Researcher: The target is arsenate reductase from Actinomycetes, possibly a single domain of it.

Target sequence: MTSWTPDACTLPTAEQPLRVAEFDALFADAVQRVERPGDGRLRLVLDGAAEERARELAERETRCCSFFTFAFTSAREGEDTVVMEVTVPDEHAAVVEAMADRAEAVRSTS

Starting minibinder: SISEQYVAQIALLMFFSQFRKGERDPEKIVKKLKRKSLEALIHFHEEYAGSEEFREIFIRLLGDEKLAEEGIELFKKFIEVAKEVLKNN

Folding the sequences together gives this model.
Amino acid sequence: MTSWTPDACTLPTAEQPLRVAEFDALFADAVQRVERPGDGRLRLVLDGAAEERARELAERETRCCSFFTFAFTSAREGEDTVVMEVTVPDEHAAVVEAMADRAEAVRSTS
Amino acid sequence: SISEQYVAQIALLMFFSQFRKGERDPEKIVKKLKRKSLEALIHFHEEYAGSEEFREIFIRLLGDEKLAEEGIELFKKFIEVAKEVLKNN
């Protein structure tokens, strides 16, 4: 299994769901801050109104790409936000680094 | 691997963002991407360039056949610059 044969978790096409593009839209709509704790972890501070949408997307992504772990925690006291933490095994750290770079780029409305 | 394919997918969105903004200098686009993203796109291009799947990706993400042709030509130049940058680093 060494080729770039398309499957549900791979390259964008009109015939395949683009969950990466759905994360892109979530980032544009709801990400307030991107934090990079290291060690294959990415922490996204989201608008609290986006929690259900983010949880649904995370669940679908977990079914496709089992190397993701998503955790949601309550925000700091007095903030209407939710923290979505994305964790991957070390061998996949480049994925969360790319996600973080993209979230920052999209959030900045460049 | 699945994670490299995922990285390529994200990096491709970054390339398309620059192209849609009107950026046509491949060196400027390469500078916005990190090494692992460039490696993933190089591998994607080597496996897919010239295929119908590759062309359809560009048409569908850019929404126009003429823009897709321009994007493919720029992407080819972008890949050549990326290879040179990675060779020197």

Modeller: All structures and binding effects discussed here are inferred by computation, not measured.

Researcher: The first mutant changes the binder's Q to R at position 5 and H to R at position 43. Q5, in helix 1, rests against target W4 and T10, while H43, in helix 3, only grazes W4. What happens?

Modeller: Computed binding stays about level, so the starting design remains the current lead. R5 lies along target T10 and L11, and R43 finds no lasting partner. Small gains elsewhere bring no net benefit.

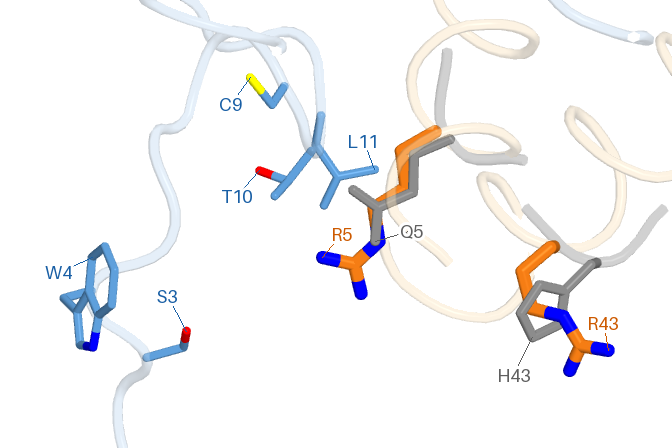
Q to R at position 5 and H to R at position 43 near target W4, T10 and L11, with old side chains gray, new ones orange and target residues blue. The close-ups each come from a single predicted structure, whose polar contacts are dashed; the description keeps to bonds found in a majority of the models.

Researcher: What about I to L at position 57 and L to F at position 61, both in helix 4? I57 touches target P12, and L61 brushes target L18.

Modeller: The predicted effect is neutral, and neither is kept. Both new residues meet target P17, and F61 also reaches A21, but binder S3 loses its hydrogen bond to target H92. The changes may cancel.

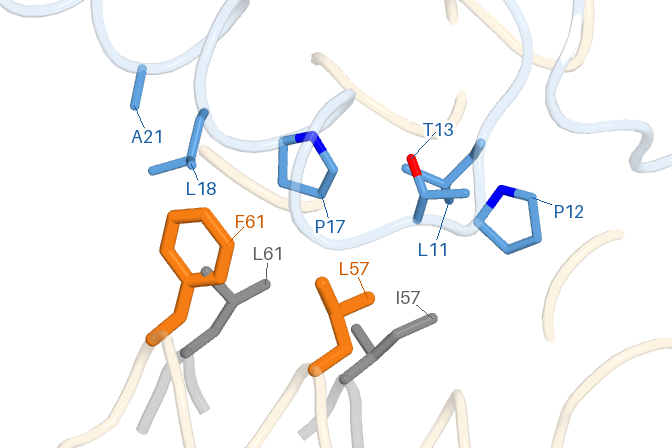
I to L at position 57 and L to F at position 61 beside target P12, P17, L18 and A21.

Researcher: Next come Q to R at position 9 and F to H at position 44. Q9 hydrogen-bonds to the backbone of target T10 and touches L11 and V20. F44 also lies against L11.

Modeller: This pair is expected to reduce affinity and is dropped. The binder cannot be placed reliably, so the new contacts are unknown. Arginine may be too long here, or histidine too polar for a leucine neighbour.

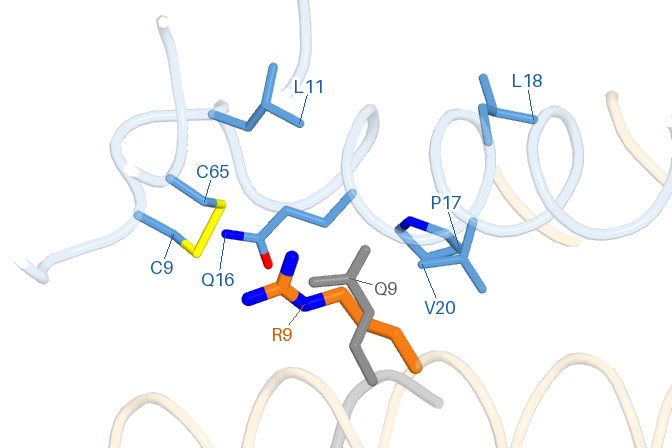
Q to R at position 9 near target L11, Q16, P17 and V20.

Researcher: And E to Y at position 47 with R to A at position 60? E47 sits against target W4, and R60 against target A14.

Modeller: It scores about even with the current lead, which stays. Y47 touches target W4 and P6, while A60 has no steady partner. New contacts around the target's N-terminal stretch may offset that loss.

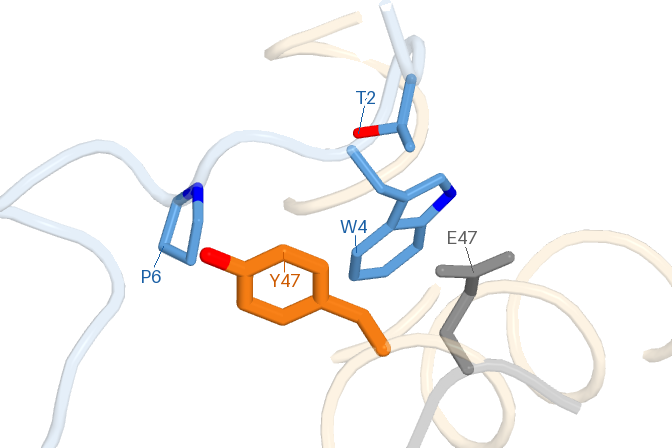
E to Y at position 47 beside target W4 and P6.

Researcher: Take I to L at position 2 and L to Y at position 13. I2 contacts target C9 and F67, and L13 contacts target V20 and D24.

Modeller: Computed binding goes down, and the mutant is set aside. No trustworthy arrangement emerges. Tyrosine could be too bulky against the target helix, though the altered branching at position 2 could also matter.

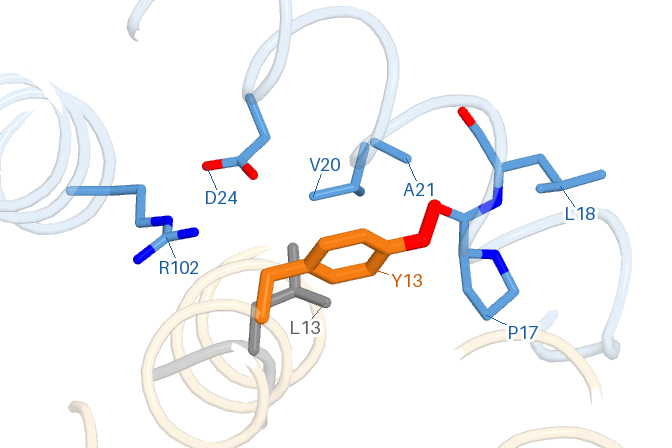
L to Y at position 13 near target V20, A21 and D24.

Researcher: Suppose Q to R at position 5 comes with R to K at position 60. The old residues touch target W4 and T10, and target A14, respectively.

Modeller: Predicted affinity is essentially unchanged, and so is the current lead. R5 again lies along target T10 and L11, while K60 only skims A14. Both arginine at 5 and a shorter side chain at 60 seem tolerated without being rewarded.

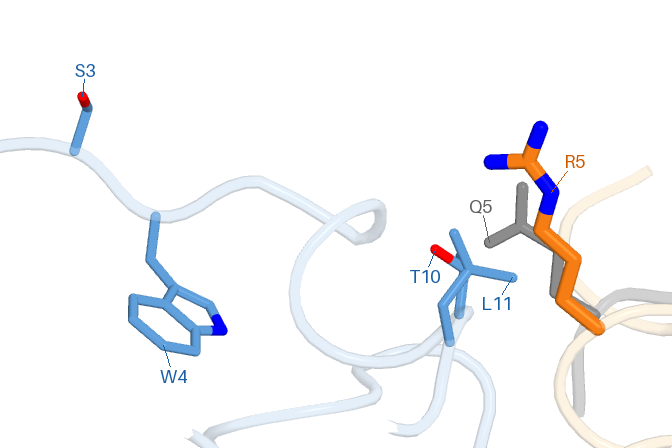
Q to R at position 5 near target W4, T10 and L11.

Researcher: What of Y to N at position 6 and S to Q at position 17? Y6 nestles among target V20, E61, C65, F68 and V95, hydrogen-bonding to E61. S17 hydrogen-bonds to target R102.

Modeller: They are predicted to destabilize the complex and are not kept. The binding geometry becomes uncertain. Asparagine probably cannot fill the largely hydrophobic pocket that holds the ring, although Q17 may share the blame.

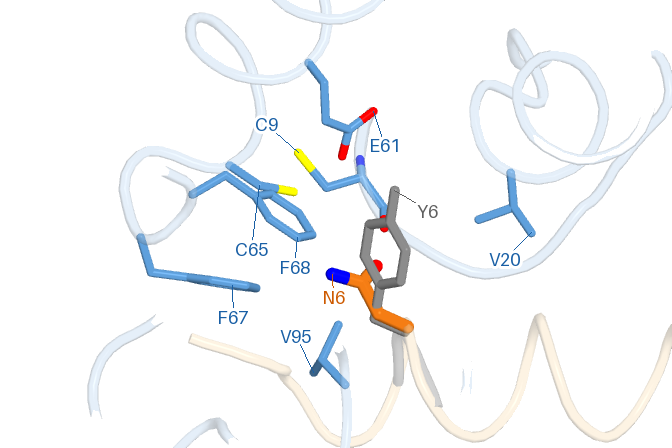
Y to N at position 6, overlaid on the earlier design's pose, among target V20, E61, C65, F68 and V95.

Researcher: Now Q to E at position 5 and M to E at position 14. Q5 leans on target W4 and T10, and M14 has only glancing contact with target R102.

Modeller: Computed binding goes up sharply, making this the current lead. E14 forms a salt bridge with target R102, while E5 has no persistent contact. Binder Q9 also gains a hydrogen bond to target Q16, and L13 reaches target A21. Pairing a carboxylate with arginine is a plausible cause, but neither mutation appears alone.

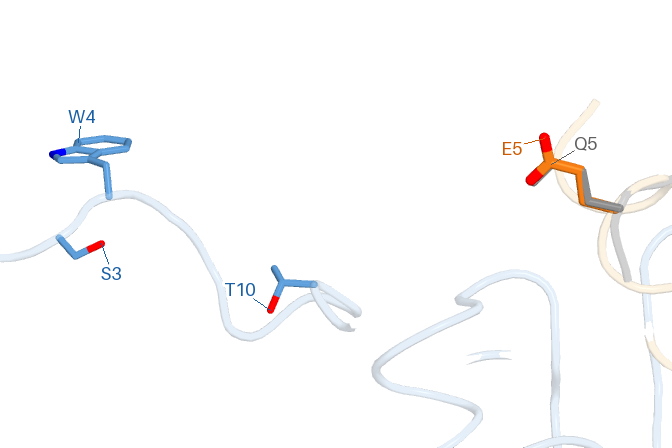
Q to E at position 5 near target S3, W4 and T10.

Researcher: On that design, how do Y to E at position 6 and L to R at position 13 fare? Y6 occupies its pocket beside target E61, and L13 covers target V20, A21 and D24.

Modeller: The mutant scores far below the current lead and is discarded. It has no dependable placement. Both mutations put charges against nonpolar surface, and E6 would probably be repelled by target E61.

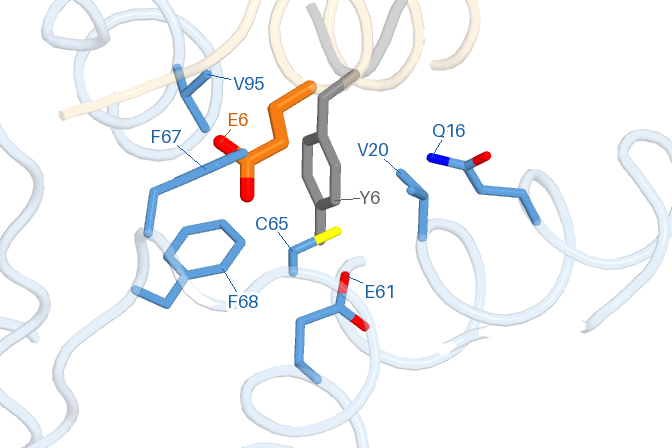
Y to E at position 6, overlaid on the earlier design's pose, among target V20, E61, F68 and V95.

Researcher: Consider V to I at position 7 and Y to M at position 48. V7 meets target A94, V95 and A98. Y48 has no regular contact in this design.

Modeller: The predicted effect is negative, so both are left behind. I7 keeps target A94 and A98 but loses V95, and M48 finds no stable partner. Binder R60 also loses a salt bridge to target E15. The extra methyl at 7 may shift the fit, though M48 could contribute.

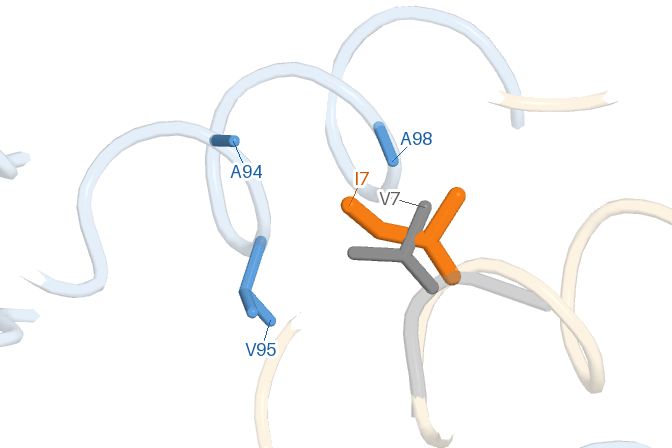
V to I at position 7 against target A94, V95 and A98.

Researcher: What if Y to E at position 6 is paired with E to Q at position 56? Y6 has the same pocket contacts, and E56 lightly touches target A14.

Modeller: That is expected to reduce affinity greatly, and the current lead stands. Again the complex cannot be modelled with confidence. With such a mild second mutation, the common factor, glutamate replacing tyrosine, is the likely cause.

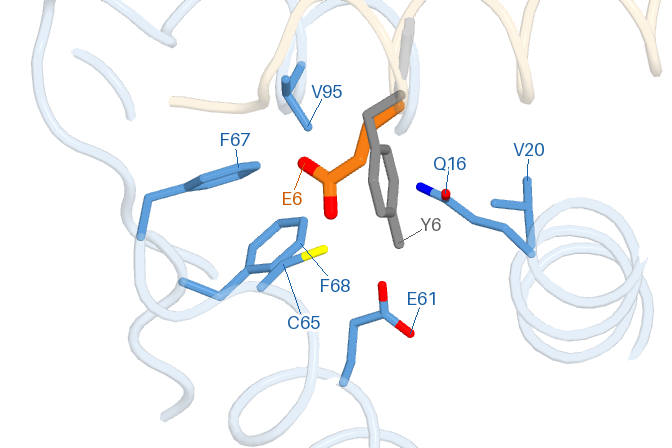
Y to E at position 6, superimposed on the earlier design's pose, near target E61, C65, F67 and F68.

Researcher: Then there are Q to S at position 9 and S to Y at position 37. Q9 hydrogen-bonds to target Q16 and touches P17. S37, in helix 3, just reaches target A98.

Modeller: These are predicted to stabilize the complex, and the mutant becomes the current lead. S9 preserves the Q16 bond and P17 contact with less bulk. Y37 lies over target A98 and D101 and hydrogen-bonds to D101, while binder K36 gains a salt bridge to target E97. The ring plausibly fills space that serine leaves empty, though S9 may help too.

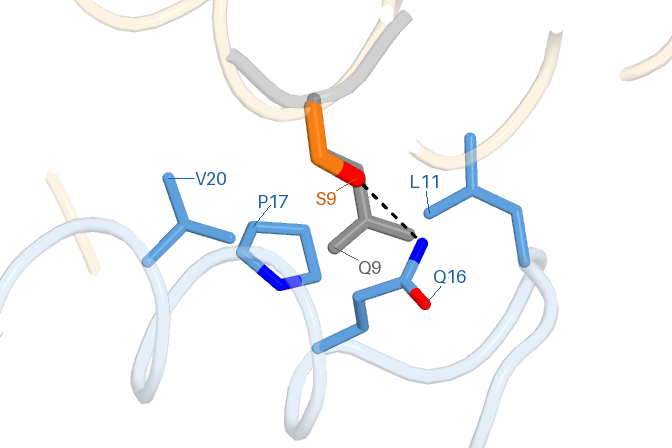
Q to S at position 9 beside target Q16 and P17.

Researcher: How about E to V at position 5 and L to P at position 61? E5 now hydrogen-bonds to the backbone of target L11, and L61 rests on target P17 and L18.

Modeller: Computed binding drops steeply, so neither carries forward. V5 has no firm contact, P61 scarcely reaches target L18, and binder S17 loses its bond to target R102. Valine's side chain cannot hydrogen-bond, and proline probably disturbs helix 4 while covering less hydrophobic surface.

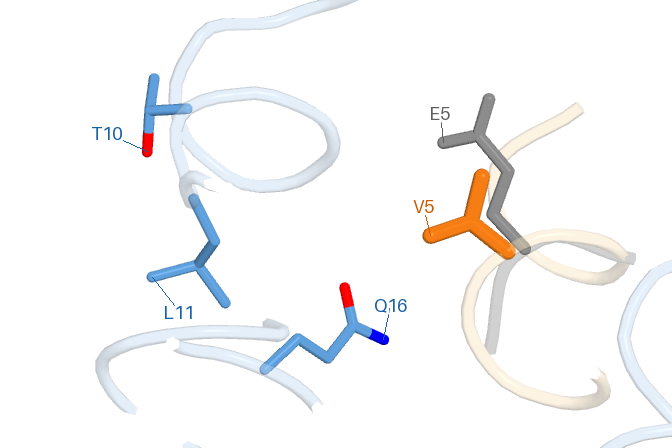
E to V at position 5 near target T10, L11 and Q16.

Researcher: Next are Y to K at position 37 and Y to M at position 48. Y37 contacts target A98 and D101, hydrogen-bonding to the latter, and Y48 now touches target L11.

Modeller: The predicted effect is strongly negative, and both tyrosines stay. K37 still touches target A98 and forms a salt bridge with D101, while M48 moves to target T13. Binder V7 and L13 lose contacts. A new charge pair apparently cannot make up for removing both rings, and methionine at 48 now appears in two mutants with lower predicted affinity.

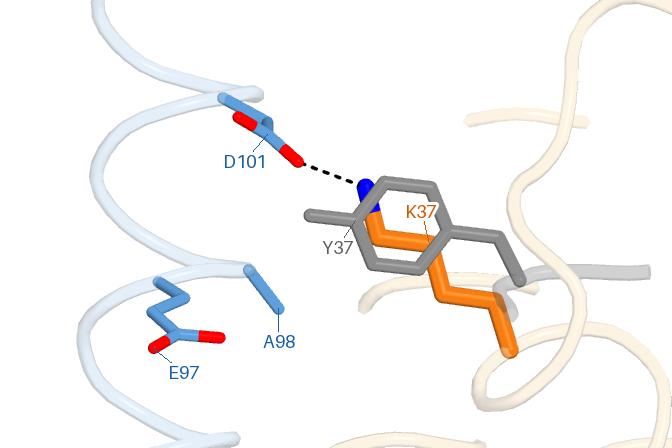
Y to K at position 37 beside target E97, A98 and D101.

Researcher: And L to I at position 13 with Y to F at position 48? L13 touches target V20, A21 and D24, and its backbone hydrogen-bonds to target R102. Y48 sits against target L11.

Modeller: The pair is expected to enhance affinity and takes over as the current lead. I13 keeps the three packing partners without the backbone bond, and F48 settles against target P12. Aromatic rings often sit well on proline, which may help. However, binder V7 and S17 lose contacts, so the contacts do not fully explain the gain.

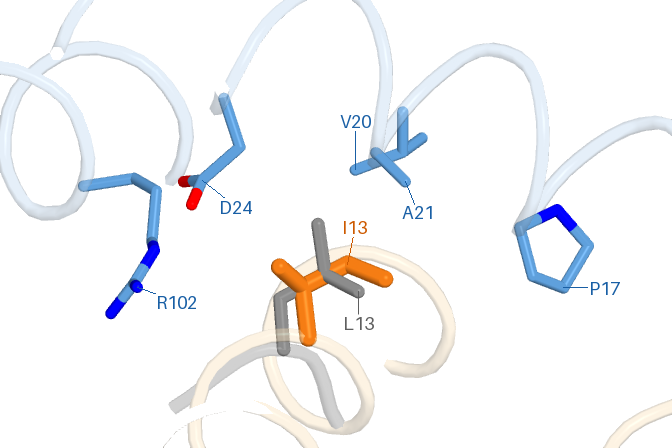
L to I at position 13 near target V20, A21, D24 and R102.

Researcher: What about F to V at position 48 and L to V at position 61? F48 lies on target P12, and L61 on target P17 and L18.

Modeller: This mutant scores far below the current lead and is rejected. V48 loses steady contact, and V61 only grazes target L18. Binder F44, E53 and I57 also lose their contacts along target L11 to T13. Valine is probably too short at one or both sites, and it is a poorer helix former than leucine.

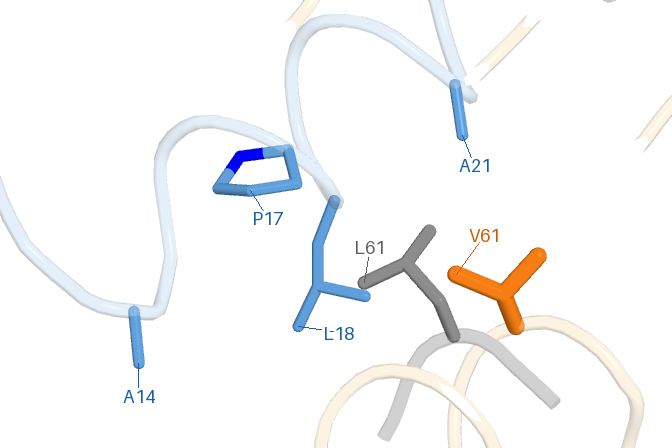
L to V at position 61 near target P17 and L18.

Researcher: Which design is best overall?

Modeller: The one carrying E5, S9, I13, E14, Y37 and F48. It scores far above the start, with a confidently predicted interface.

Final sequence: SISEEYVASIALIEFFSQFRKGERDPEKIVKKLKRKYLEALIHFHEEFAGSEEFREIFIRLLGDEKLAEEGIELFKKFIEVAKEVLKNN

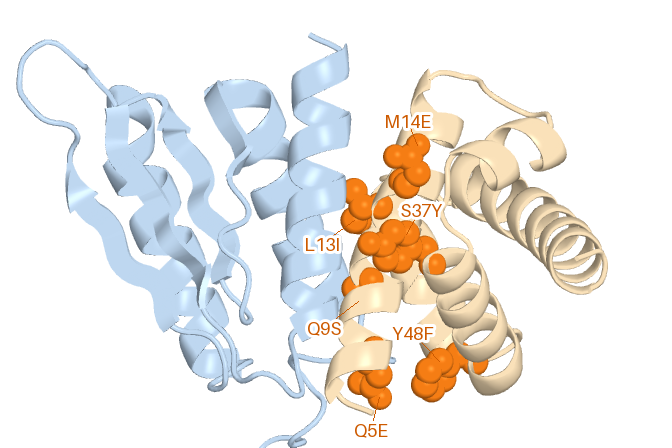
The final complex, with the target pale blue, the binder pale orange and side chains that differ from the start as orange spheres.

Researcher: What does this target want from a binder?

Modeller: The predictions favor a mostly hydrophobic face on helix 1. Binder Y6 fills the pocket around target V20, F68 and V95 and hydrogen-bonds to E61. Binder V7 meets target A94, I10 sits among target V20, A98 and M99, and a medium aliphatic residue at 13 covers target V20 and A21.

Around that core, they favor glutamate at 14 facing target R102, serine at 9 bonding to target Q16, and tyrosine at 37 over target A98 and D101. Binder K34 and K36 pair with target D101 and E97. Phenylalanines at 44 and 48 cover target L11 and P12, and leucine at 61 covers target P17 and L18. Glutamate at 5 is retained, though its contacts vary.

The predictions disfavor small polar or acidic residues at 6 most consistently. They also argue against arginine at 9, tyrosine or arginine at 13, methionine or valine at 48, and proline or valine at 61. Since the mutations all come in pairs, each individual preference remains an inference.